Editing a minibinder against SsgA

The target is sporulation protein SsgA from Streptomyces.

Target sequence: MSIPVTLVETDPWPFTVLRCTAHLVRDQGPLAPFGLSLRYSVHDPFAVRVLLEAGTAAVTWTLSRDLLLRSLLGRDGMGDVAAWPVARGLGADVVQVRLGPPGGGAVIEIAHDVLSRWLEVTRRLSPVGEESRHIDWDAVTRVLLDADTG

Starting binder: MDKFEELYRRLLEALREANRKSKDDDKRLSDEDIEEIARFFVESAEEYERNGSSKTALIRKFLAYWLKNFSYSLEELINSPAIKAIVKFVKSL

The two are predicted to dock like this:
């Protein structure tokens, strides 16, 4: 059973999308390109929605914005998501992201500077540390405390 | 017995059970994640009881911690079996 979510709409309805080509890292063979979309909205201010498109298939993941921000500087992640920078020099640095359990997930890579610049755009929409202003915490916690969790 | 040590043990058990139920449709948590989550909750509960805080404030702190450190949308988190377990413990305080 799903609990309804009430989000606070305190400003114009802003979001930003990055569309780029990303690459699937494989054990053997060349990197495989695919379509990647990242979406950030103030209505879900801690999260980045990721759409991966290969052929006719599309897969959606939710990633923490803070995880992605920290991944620009070092390895970060818990559970089925981890991300880390890979220095390659000559402006070719990337961030690698593991989607799925350790040892069994897929690893994708995104250009470091492309991701960094886009995340900066997301910070202009909702500065880090101020995400909570977009959430009606009283409504969320009241729903949780009143719900039958049994 | 220290009630927070008992809370920690009971919360660990509940989170492990919730994690087993979250096979294909929900994100999985490692044993290390579960231990970190339980520790953070118990420390937060100790602090809020000491400071006279509200259950609402405790839940807000915990949700923000989870959203910052794990890859959940708000909707995914509030509907997860793990958060339902946490809320049960908050109600019991």
């Amino acid at each position: 059973m799903s609990i309804p979510v009430t989000l606070v709409e305190t400003d114009p309805w802003p979001f930003t999308v990055l569309r780029c080509t990303a690459h699937l890292v494989r054990d053997q063979g060349p990197l495989a390109p695919f379509g990647l979309s990242l979406r950030y909205s103030v209505h879900d201010p801690f999260a980045v929605r990721v759409l991966l498109e290969a052929g006719t298939a599309a897969v959606t993941w939710t990633l923490s914005r803070d995880l992605l921000l920290r991944s620009l500087l070092g390895r970060d992640g818990m559970g089925d998501v981890a991300a880390w920078p890979v220095a390659r020099g000559l402006g070719a640095d990337v961030v690698q992201v593991r989607l799925g359990p350790p040892g069994g997930g897929a690893v994708i890579e995104i250009a470091h500077d492309v991701l960094s610049r886009w995340l900066e755009v997301t910070r202009r929409l909702s500065p880090v540390g101020e995400e909570s202003r977009h959430i009606d915490w009283d409504a969320v916690t009241r729903v949780l405390l009143d719900a039958d969790t049994g | 017995m220290d009630k927070f040590e008992e809370l920690y043990r009971r919360l660990l058990e509940a989170l492990r059970e919730a994690n087993r139920k979250s096979k294909d449709d929900d994100k999985r948590l490692s044993d290390e994640d579960i231990e970190e989550i339980a520790r953070f909750f118990v420390e937060s509960a100790e602090e809020y009881e000491r400071n006279g805080s509200s259950k609402t404030a405790l839940i807000r702190k915990f949700l923000a911690y989870w959203l910052k450190n794990f890859s959940y949308s708000l909707e995914e988190l509030i509907n997860s079996p793990a958060i339902k377990a946490i809320v049960k413990f908050v109600k019991s305080l």

All structures and effects on binding here are computational predictions, and none has been measured.

Q: What's the likely effect of S71V on the starting binder?

A: Likely a loss in binding. In a binder loop, Ser71 rests against the target's Leu63 and hydrogen bonds to the backbone of its Ser64. Valine, branched and without a hydroxyl, only grazes the target's Thr62. The binder shifts, and its Lys68 also loses a hydrogen bond to Ser64, which suggests that Ser71 helps hold this region in place. The starting binder remains the baseline.

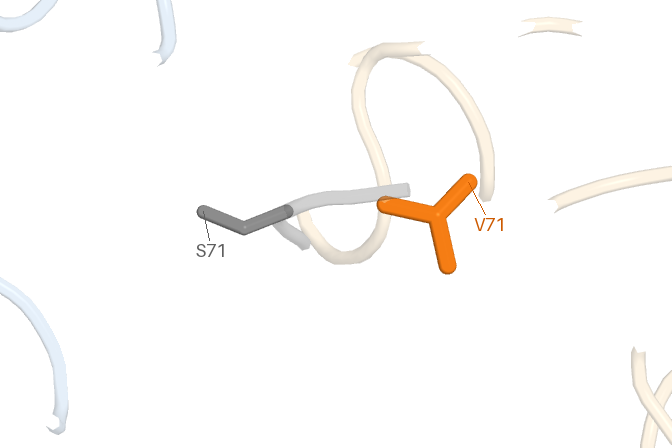
S71V, with the old binder laid onto the new pose and no target residue near enough to draw; close-ups show old side chains in gray, new ones in orange and target residues in blue. Throughout, dashed lines are the polar contacts of just the one model drawn; the text counts only contacts that most of the models share.

Q: Consider I59L. Does it raise, lower or preserve predicted binding?

A: It raises it. Ile59, in the binder's third helix, lies against the target's helical residues Thr141 and Leu145. Leucine keeps both and also reaches Leu144. It is the same size but branches farther from the backbone, which probably fits this hydrophobic surface better. I59L joins the baseline.

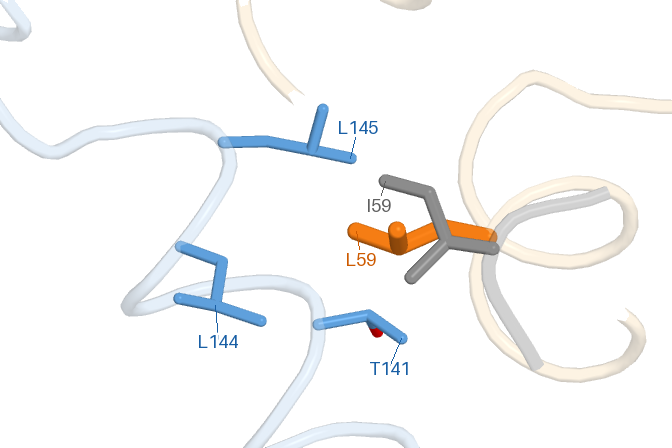
I59L with the target's Thr141, Leu144 and Leu145.

Q: Is the design with D33E and A64E going to bind the target worse?

A: No, it is predicted to bind better. In the binder's second helix, Glu33 touches the target's Met78 as aspartate did, and neighboring Glu32 now does too. In the third helix, Glu64 keeps alanine's contact with the target's Trp137 and adds a hydrogen bond to its Ser132. That bond is a plausible benefit, but the edits come together, so neither can take the credit. Both enter the baseline.

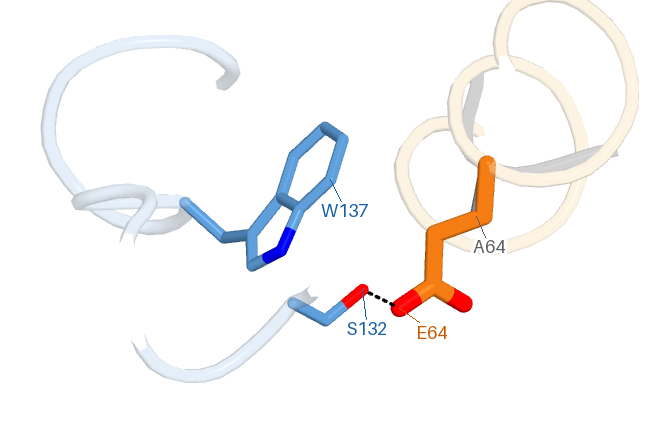
A64E with the target's Ser132 and Trp137.

Q: Would S44A with R60K help or hurt the interaction?

A: Neither, according to the prediction. Position 44, in the binder's second helix, has no lasting target contact as serine or alanine. In the third helix, Lys60 lies against the target's Trp137 just as arginine does, and both offer a long, positively charged side chain suited to an aromatic ring. The baseline is unchanged.

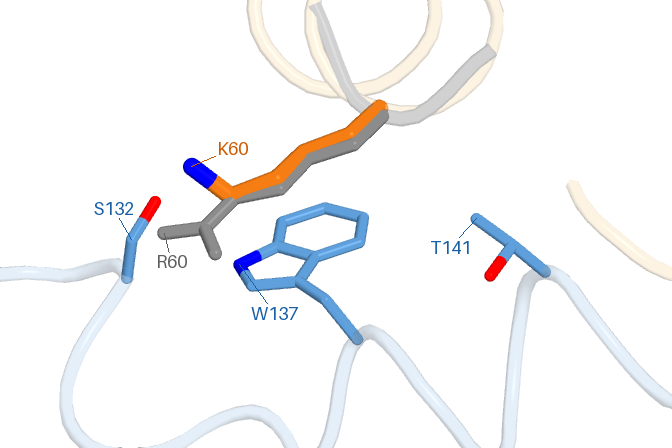
R60K with the target's Ser132, Trp137 and Thr141.

Q: Can I make S30Y and K84D without worrying about losing binding?

A: Yes, binding is expected to hold steady. The binder's loop residue Ser30 only brushes the target's Gly79, whereas tyrosine reaches Gly79, Asp80 and Pro102 and hydrogen bonds to Asp80. Position 84, in the binder's fifth helix, skims the target's Thr149 with either charge. The binder's Leu74 meanwhile loses its backbone hydrogen bond to the target's Asp44, which may offset the added contact. Neither edit is kept.

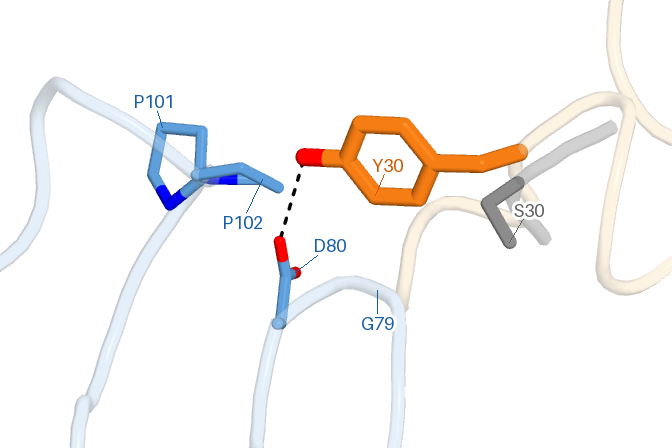
S30Y with the target's Gly79, Asp80, Pro101 and Pro102.

Q: Can the design with E32Y and E76D out-bind the baseline?

A: No, it falls short in the prediction. The binder's Glu32 leans on the target's Met78, but tyrosine finds no stable contact. Glu76, in the binder's fourth helix, hydrogen bonds to the target's Thr62, and aspartate, one carbon shorter, hardly reaches it. The binder's Leu59 also slips off the target's Leu144. Either edit could be responsible, and both are dropped.

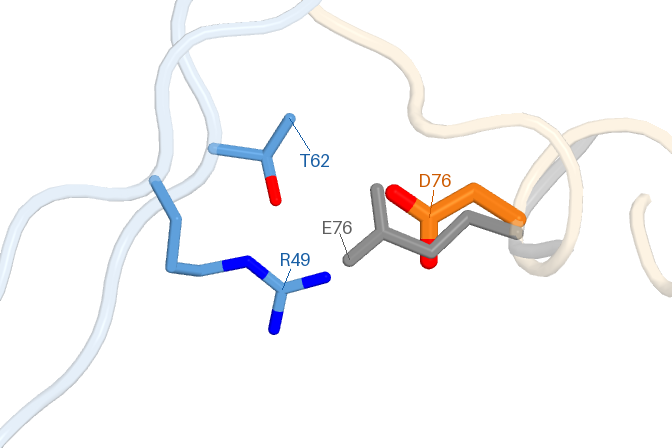
E76D with the target's Arg49 and Thr62.

Q: What's the likely effect of T56G with S71N?

A: Likely a gain in binding. In the binder's third helix, Thr56 touches the target's Thr141, while glycine makes only glancing contact there and with Leu145. The binder's Asn71 does what serine does, sitting against the target's Leu63 and Val81 and hydrogen bonding to the Ser64 backbone. These contacts do not explain the gain or assign it to either edit. Both join the baseline.

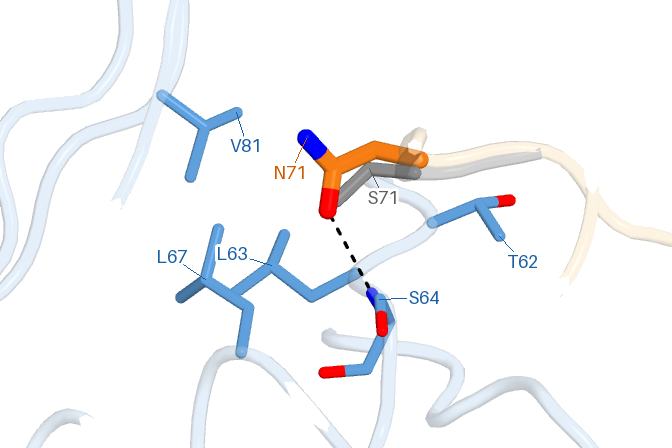
S71N with the target's Thr62, Leu63, Ser64, Leu67 and Val81.

Q: Consider K68R. Does it raise, lower or preserve predicted binding?

A: It preserves it. Lys68, in the binder's third helix, lies on the target's Phe46, forms a salt bridge with Asp66 and hydrogen bonds through its own backbone to Ser64. Arginine keeps all of this and adds a salt bridge to the target's Glu131. That pairing seems to bring little, perhaps because water competes for the charges. The baseline keeps lysine.

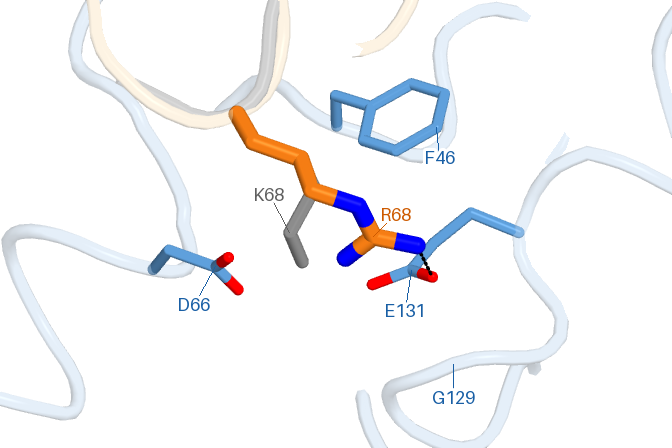
K68R with the target's Phe46, Asp66, Gly129 and Glu131.

Q: Is the V87W design going to bind the target worse?

A: Yes, it is predicted to bind worse. Val87, in the binder's fifth helix, nestles against the target's Leu144 and Leu145. Tryptophan trades Leu144 for Asp148, while the binder's Leu59 loses contact with Leu145 and its Lys91 loses a hydrogen bond to that residue's backbone. The large ring probably disrupts a snug cluster. Valine stays.

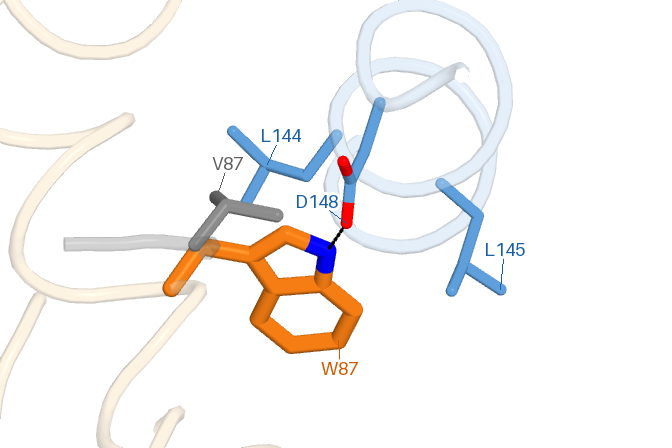
V87W with the target's Leu144, Leu145 and Asp148.

Q: Would D24P with K68R help or hurt the interaction?

A: Neither, as modelled. The binder's loop position 24 makes no sustained target contact as aspartate or proline. Its Arg68 again pairs with the target's Glu131 as well as Asp66, and again no advantage follows. The baseline stands.

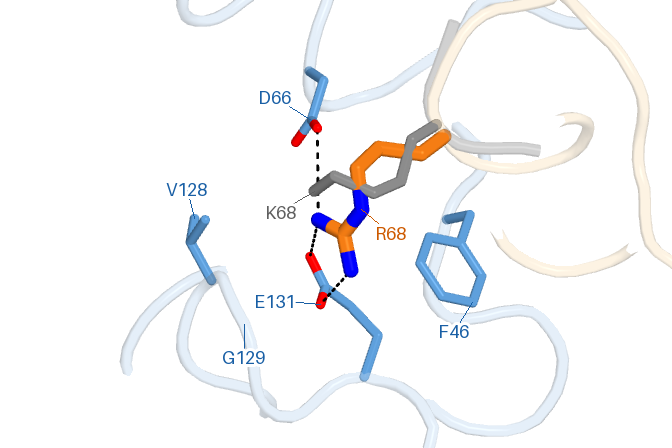
K68R with the target's Phe46, Asp66, Val128, Gly129 and Glu131.

Q: Can I make L74F without worrying about losing binding?

A: Yes, predicted binding stays about level. Leu74, in the binder's fourth helix, touches the target's Ile135 and hydrogen bonds through its backbone to Asp44. Phenylalanine retains both and extends to the target's Trp137 and Val140, but the binder's Ile78 comes away from the target's Leu144. The site appears to accept a larger hydrophobic group by exchanging some contacts for others. Leucine is retained.

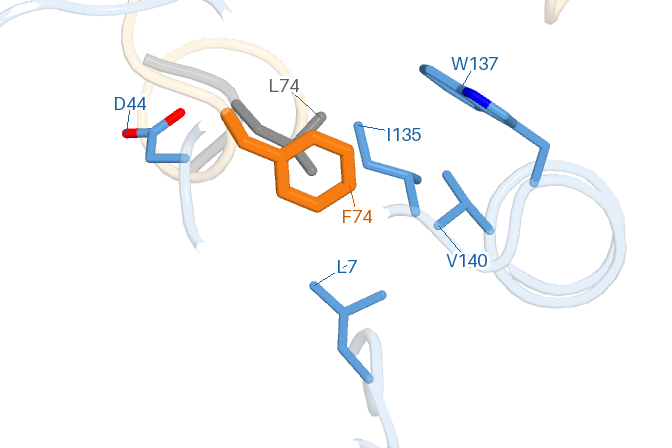
L74F with the target's Leu7, Asp44, Ile135, Trp137 and Val140.

Q: Can the design with A14E and V90I out-bind the baseline?

A: No, the prediction is a tie. Position 14, in the binder's first helix, has no steady contact with the target before or after. Position 90, in the fifth, only grazes the target's Leu145 even with the larger isoleucine. The binder's Leu67 loses contact with the target's Trp137 at no evident cost. Neither edit carries forward.

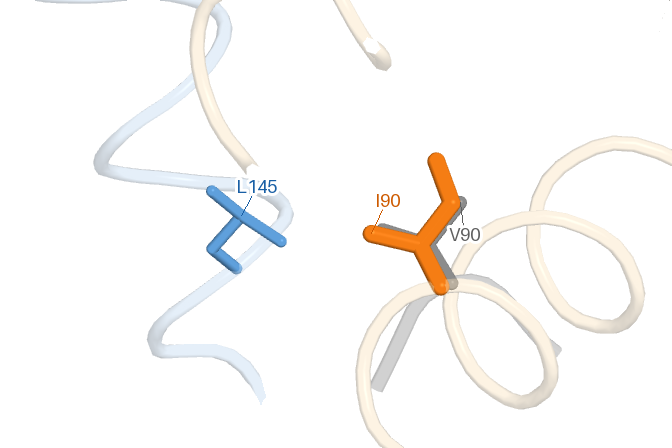
V90I with the target's Leu145.

Q: What's the likely effect of R60K alone?

A: Likely no real change. Lysine again takes the place of the binder's arginine against the target's Trp137. With no second edit to mask an effect, this suggests the contact does not need arginine's flat guanidinium group. The baseline keeps Arg60.

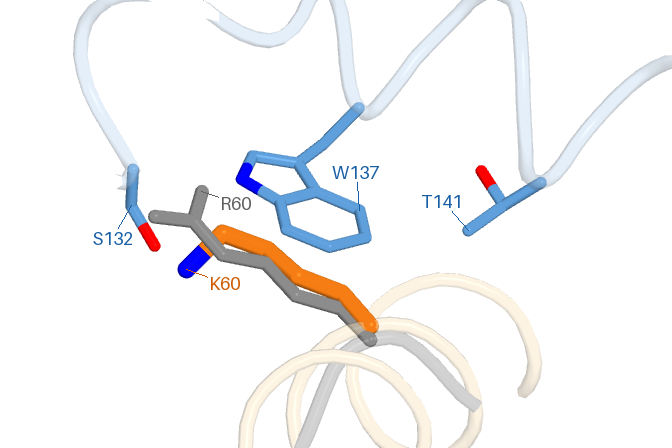
R60K with the target's Ser132, Trp137 and Thr141.

Q: Consider R60K with K68R. Does the pair raise, lower or preserve predicted binding?

A: It preserves it. The binder's Lys60 stays on the target's Trp137, and its Arg68 bridges the target's Asp66 and Glu131. Each swap conserves length and charge fairly well, and they appear as neutral together as apart. The baseline does not change.

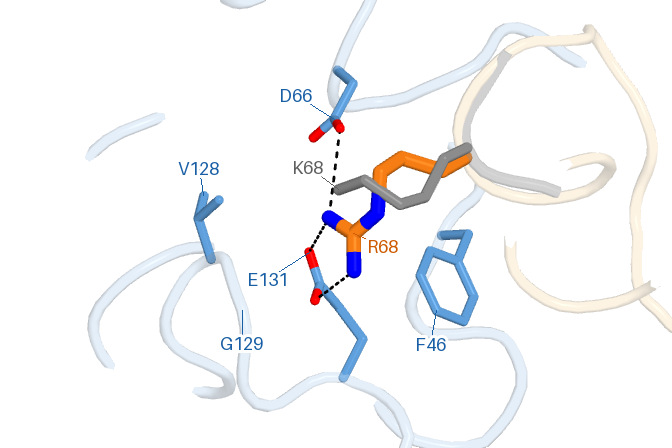
K68R with the target's Phe46, Asp66, Val128, Gly129 and Glu131.

Q: Is the design with K55Y and K68A going to bind the target worse?

A: Yes, weaker binding is predicted. Lys55, in the binder's third helix, just brushes the target's Leu145, and tyrosine has no lasting contact. The binder's Ala68 still touches the target's Phe46 and keeps the backbone hydrogen bond to Ser64, but cannot form the salt bridge to Asp66. Losing that charge is a plausible cause, since arginine is tolerated, although K55Y may contribute. Both edits are discarded.

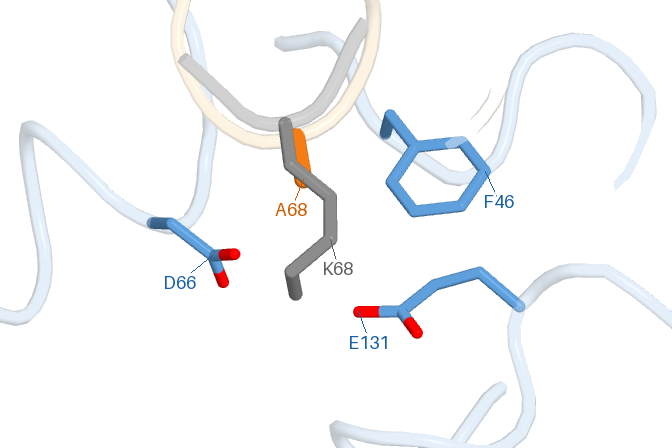
K68A with the target's Phe46, Asp66 and Glu131.

Q: Would E64Q with N71I help or hurt the interaction?

A: Hurt, and the predicted loss is large. The binder's Gln64 keeps glutamate's contacts with the target's Ser132 and Trp137. Its Ile71, however, loses asparagine's hold on the target's Leu63, Val81 and Ser64 backbone, and its Lys68 also lets go of Ser64. This echoes valine, another branched, nonpolar residue, and points toward N71I, though E64Q is not tested alone. The baseline stays.

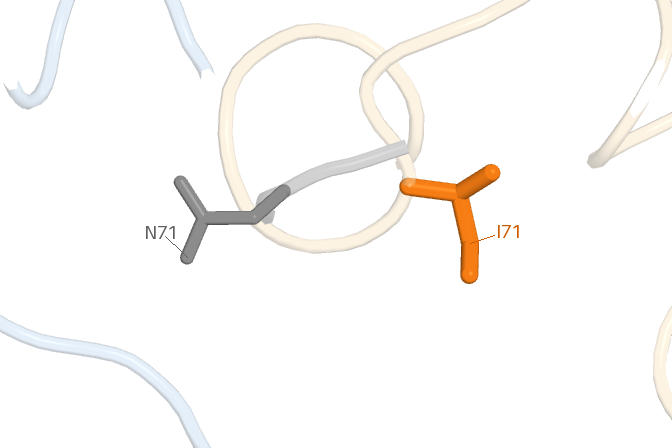
N71I, with the old binder laid onto the new pose and no target residue near enough to draw.

Q: Can I make F70L without worrying about losing binding?

A: Yes, binding is expected to stay much the same. In the baseline, the binder's loop residue Phe70 only skims the target's Ser64 and Met78, and leucine does likewise. The aromatic ring seems to contribute little to the interface. The edit is not kept.

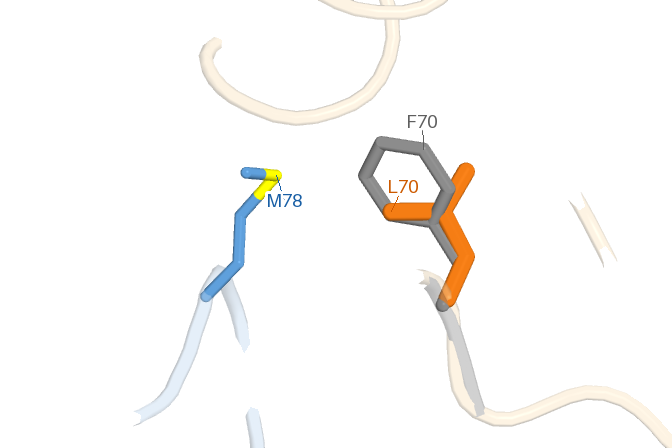
F70L with the target's Met78.

Q: Can the N71P design out-bind the baseline?

A: No, it is predicted to fall short. Proline in this binder loop still touches the target's Leu63 and Val81, but asparagine's hydrogen bond to the Ser64 backbone is gone. Proline has no hydrogen bond donor and also restricts the loop's shape. Valine, isoleucine and proline all lose this bond while serine and asparagine make it, which suggests that packing alone is not enough. Asn71 stays.

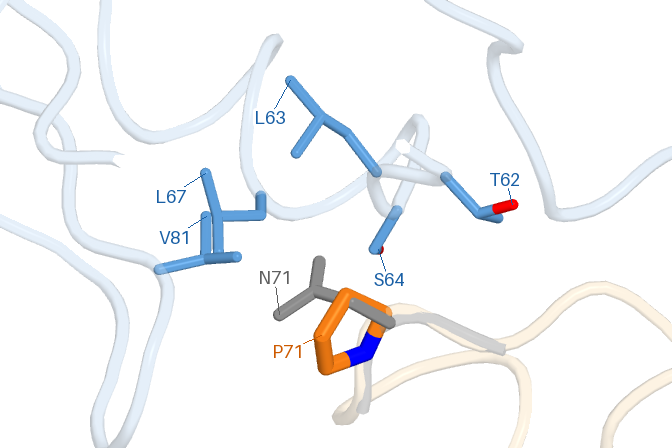
N71P with the target's Thr62, Leu63, Ser64, Leu67 and Val81.

The best design overall carries D33E, T56G, I59L, A64E and S71N. It is predicted to bind far better than the starting binder, and its interface is modelled with confidence.

Final binder: MDKFEELYRRLLEALREANRKSKDDDKRLSDEEIEEIARFFVESAEEYERNGSSKGALLRKFLEYWLKNFNYSLEELINSPAIKAIVKFVKSL

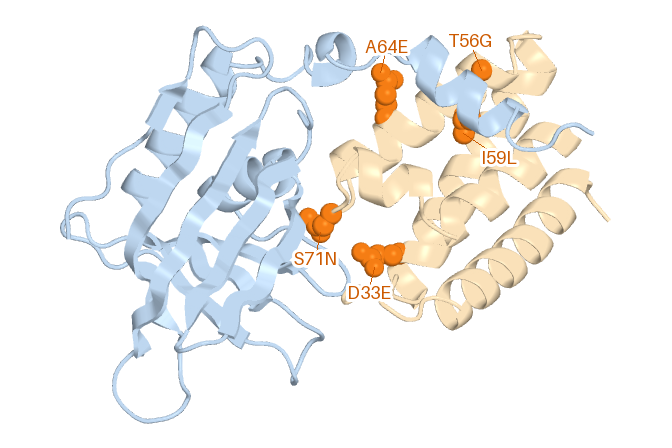
The final complex, with the target in pale blue, the binder in pale orange and side chains that differ from the start as orange spheres.

On this target, the predictions favor moderately sized hydrophobic side chains against the helix bearing Thr141, Leu144 and Leu145: leucine at binder position 59 and valine at 87, supported by Ile78 and Lys91. The target's Trp137 is covered by the binder's Leu63, Leu67, Glu64 and either arginine or lysine at 60, with Glu64 also bonding to the target's Ser132.

They also favor a small polar residue at binder position 71, asparagine or serine, to hydrogen bond to the target's Ser64 backbone, and a positive charge at 68 facing the target's Asp66. On evidence from paired edits only, they support glutamates at binder positions 32 and 33 beside the target's Met78, and at 76 near its Thr62 and Arg49.

The predictions argue against valine, isoleucine or proline at binder position 71, tryptophan at 87 and, less directly, removing the charge at 68. Extra contacts from Tyr30, Arg68 or Phe74 on the binder bring no computed advantage, so keeping the hydrogen bonds and the close hydrophobic fit appears to matter more than enlarging the interface.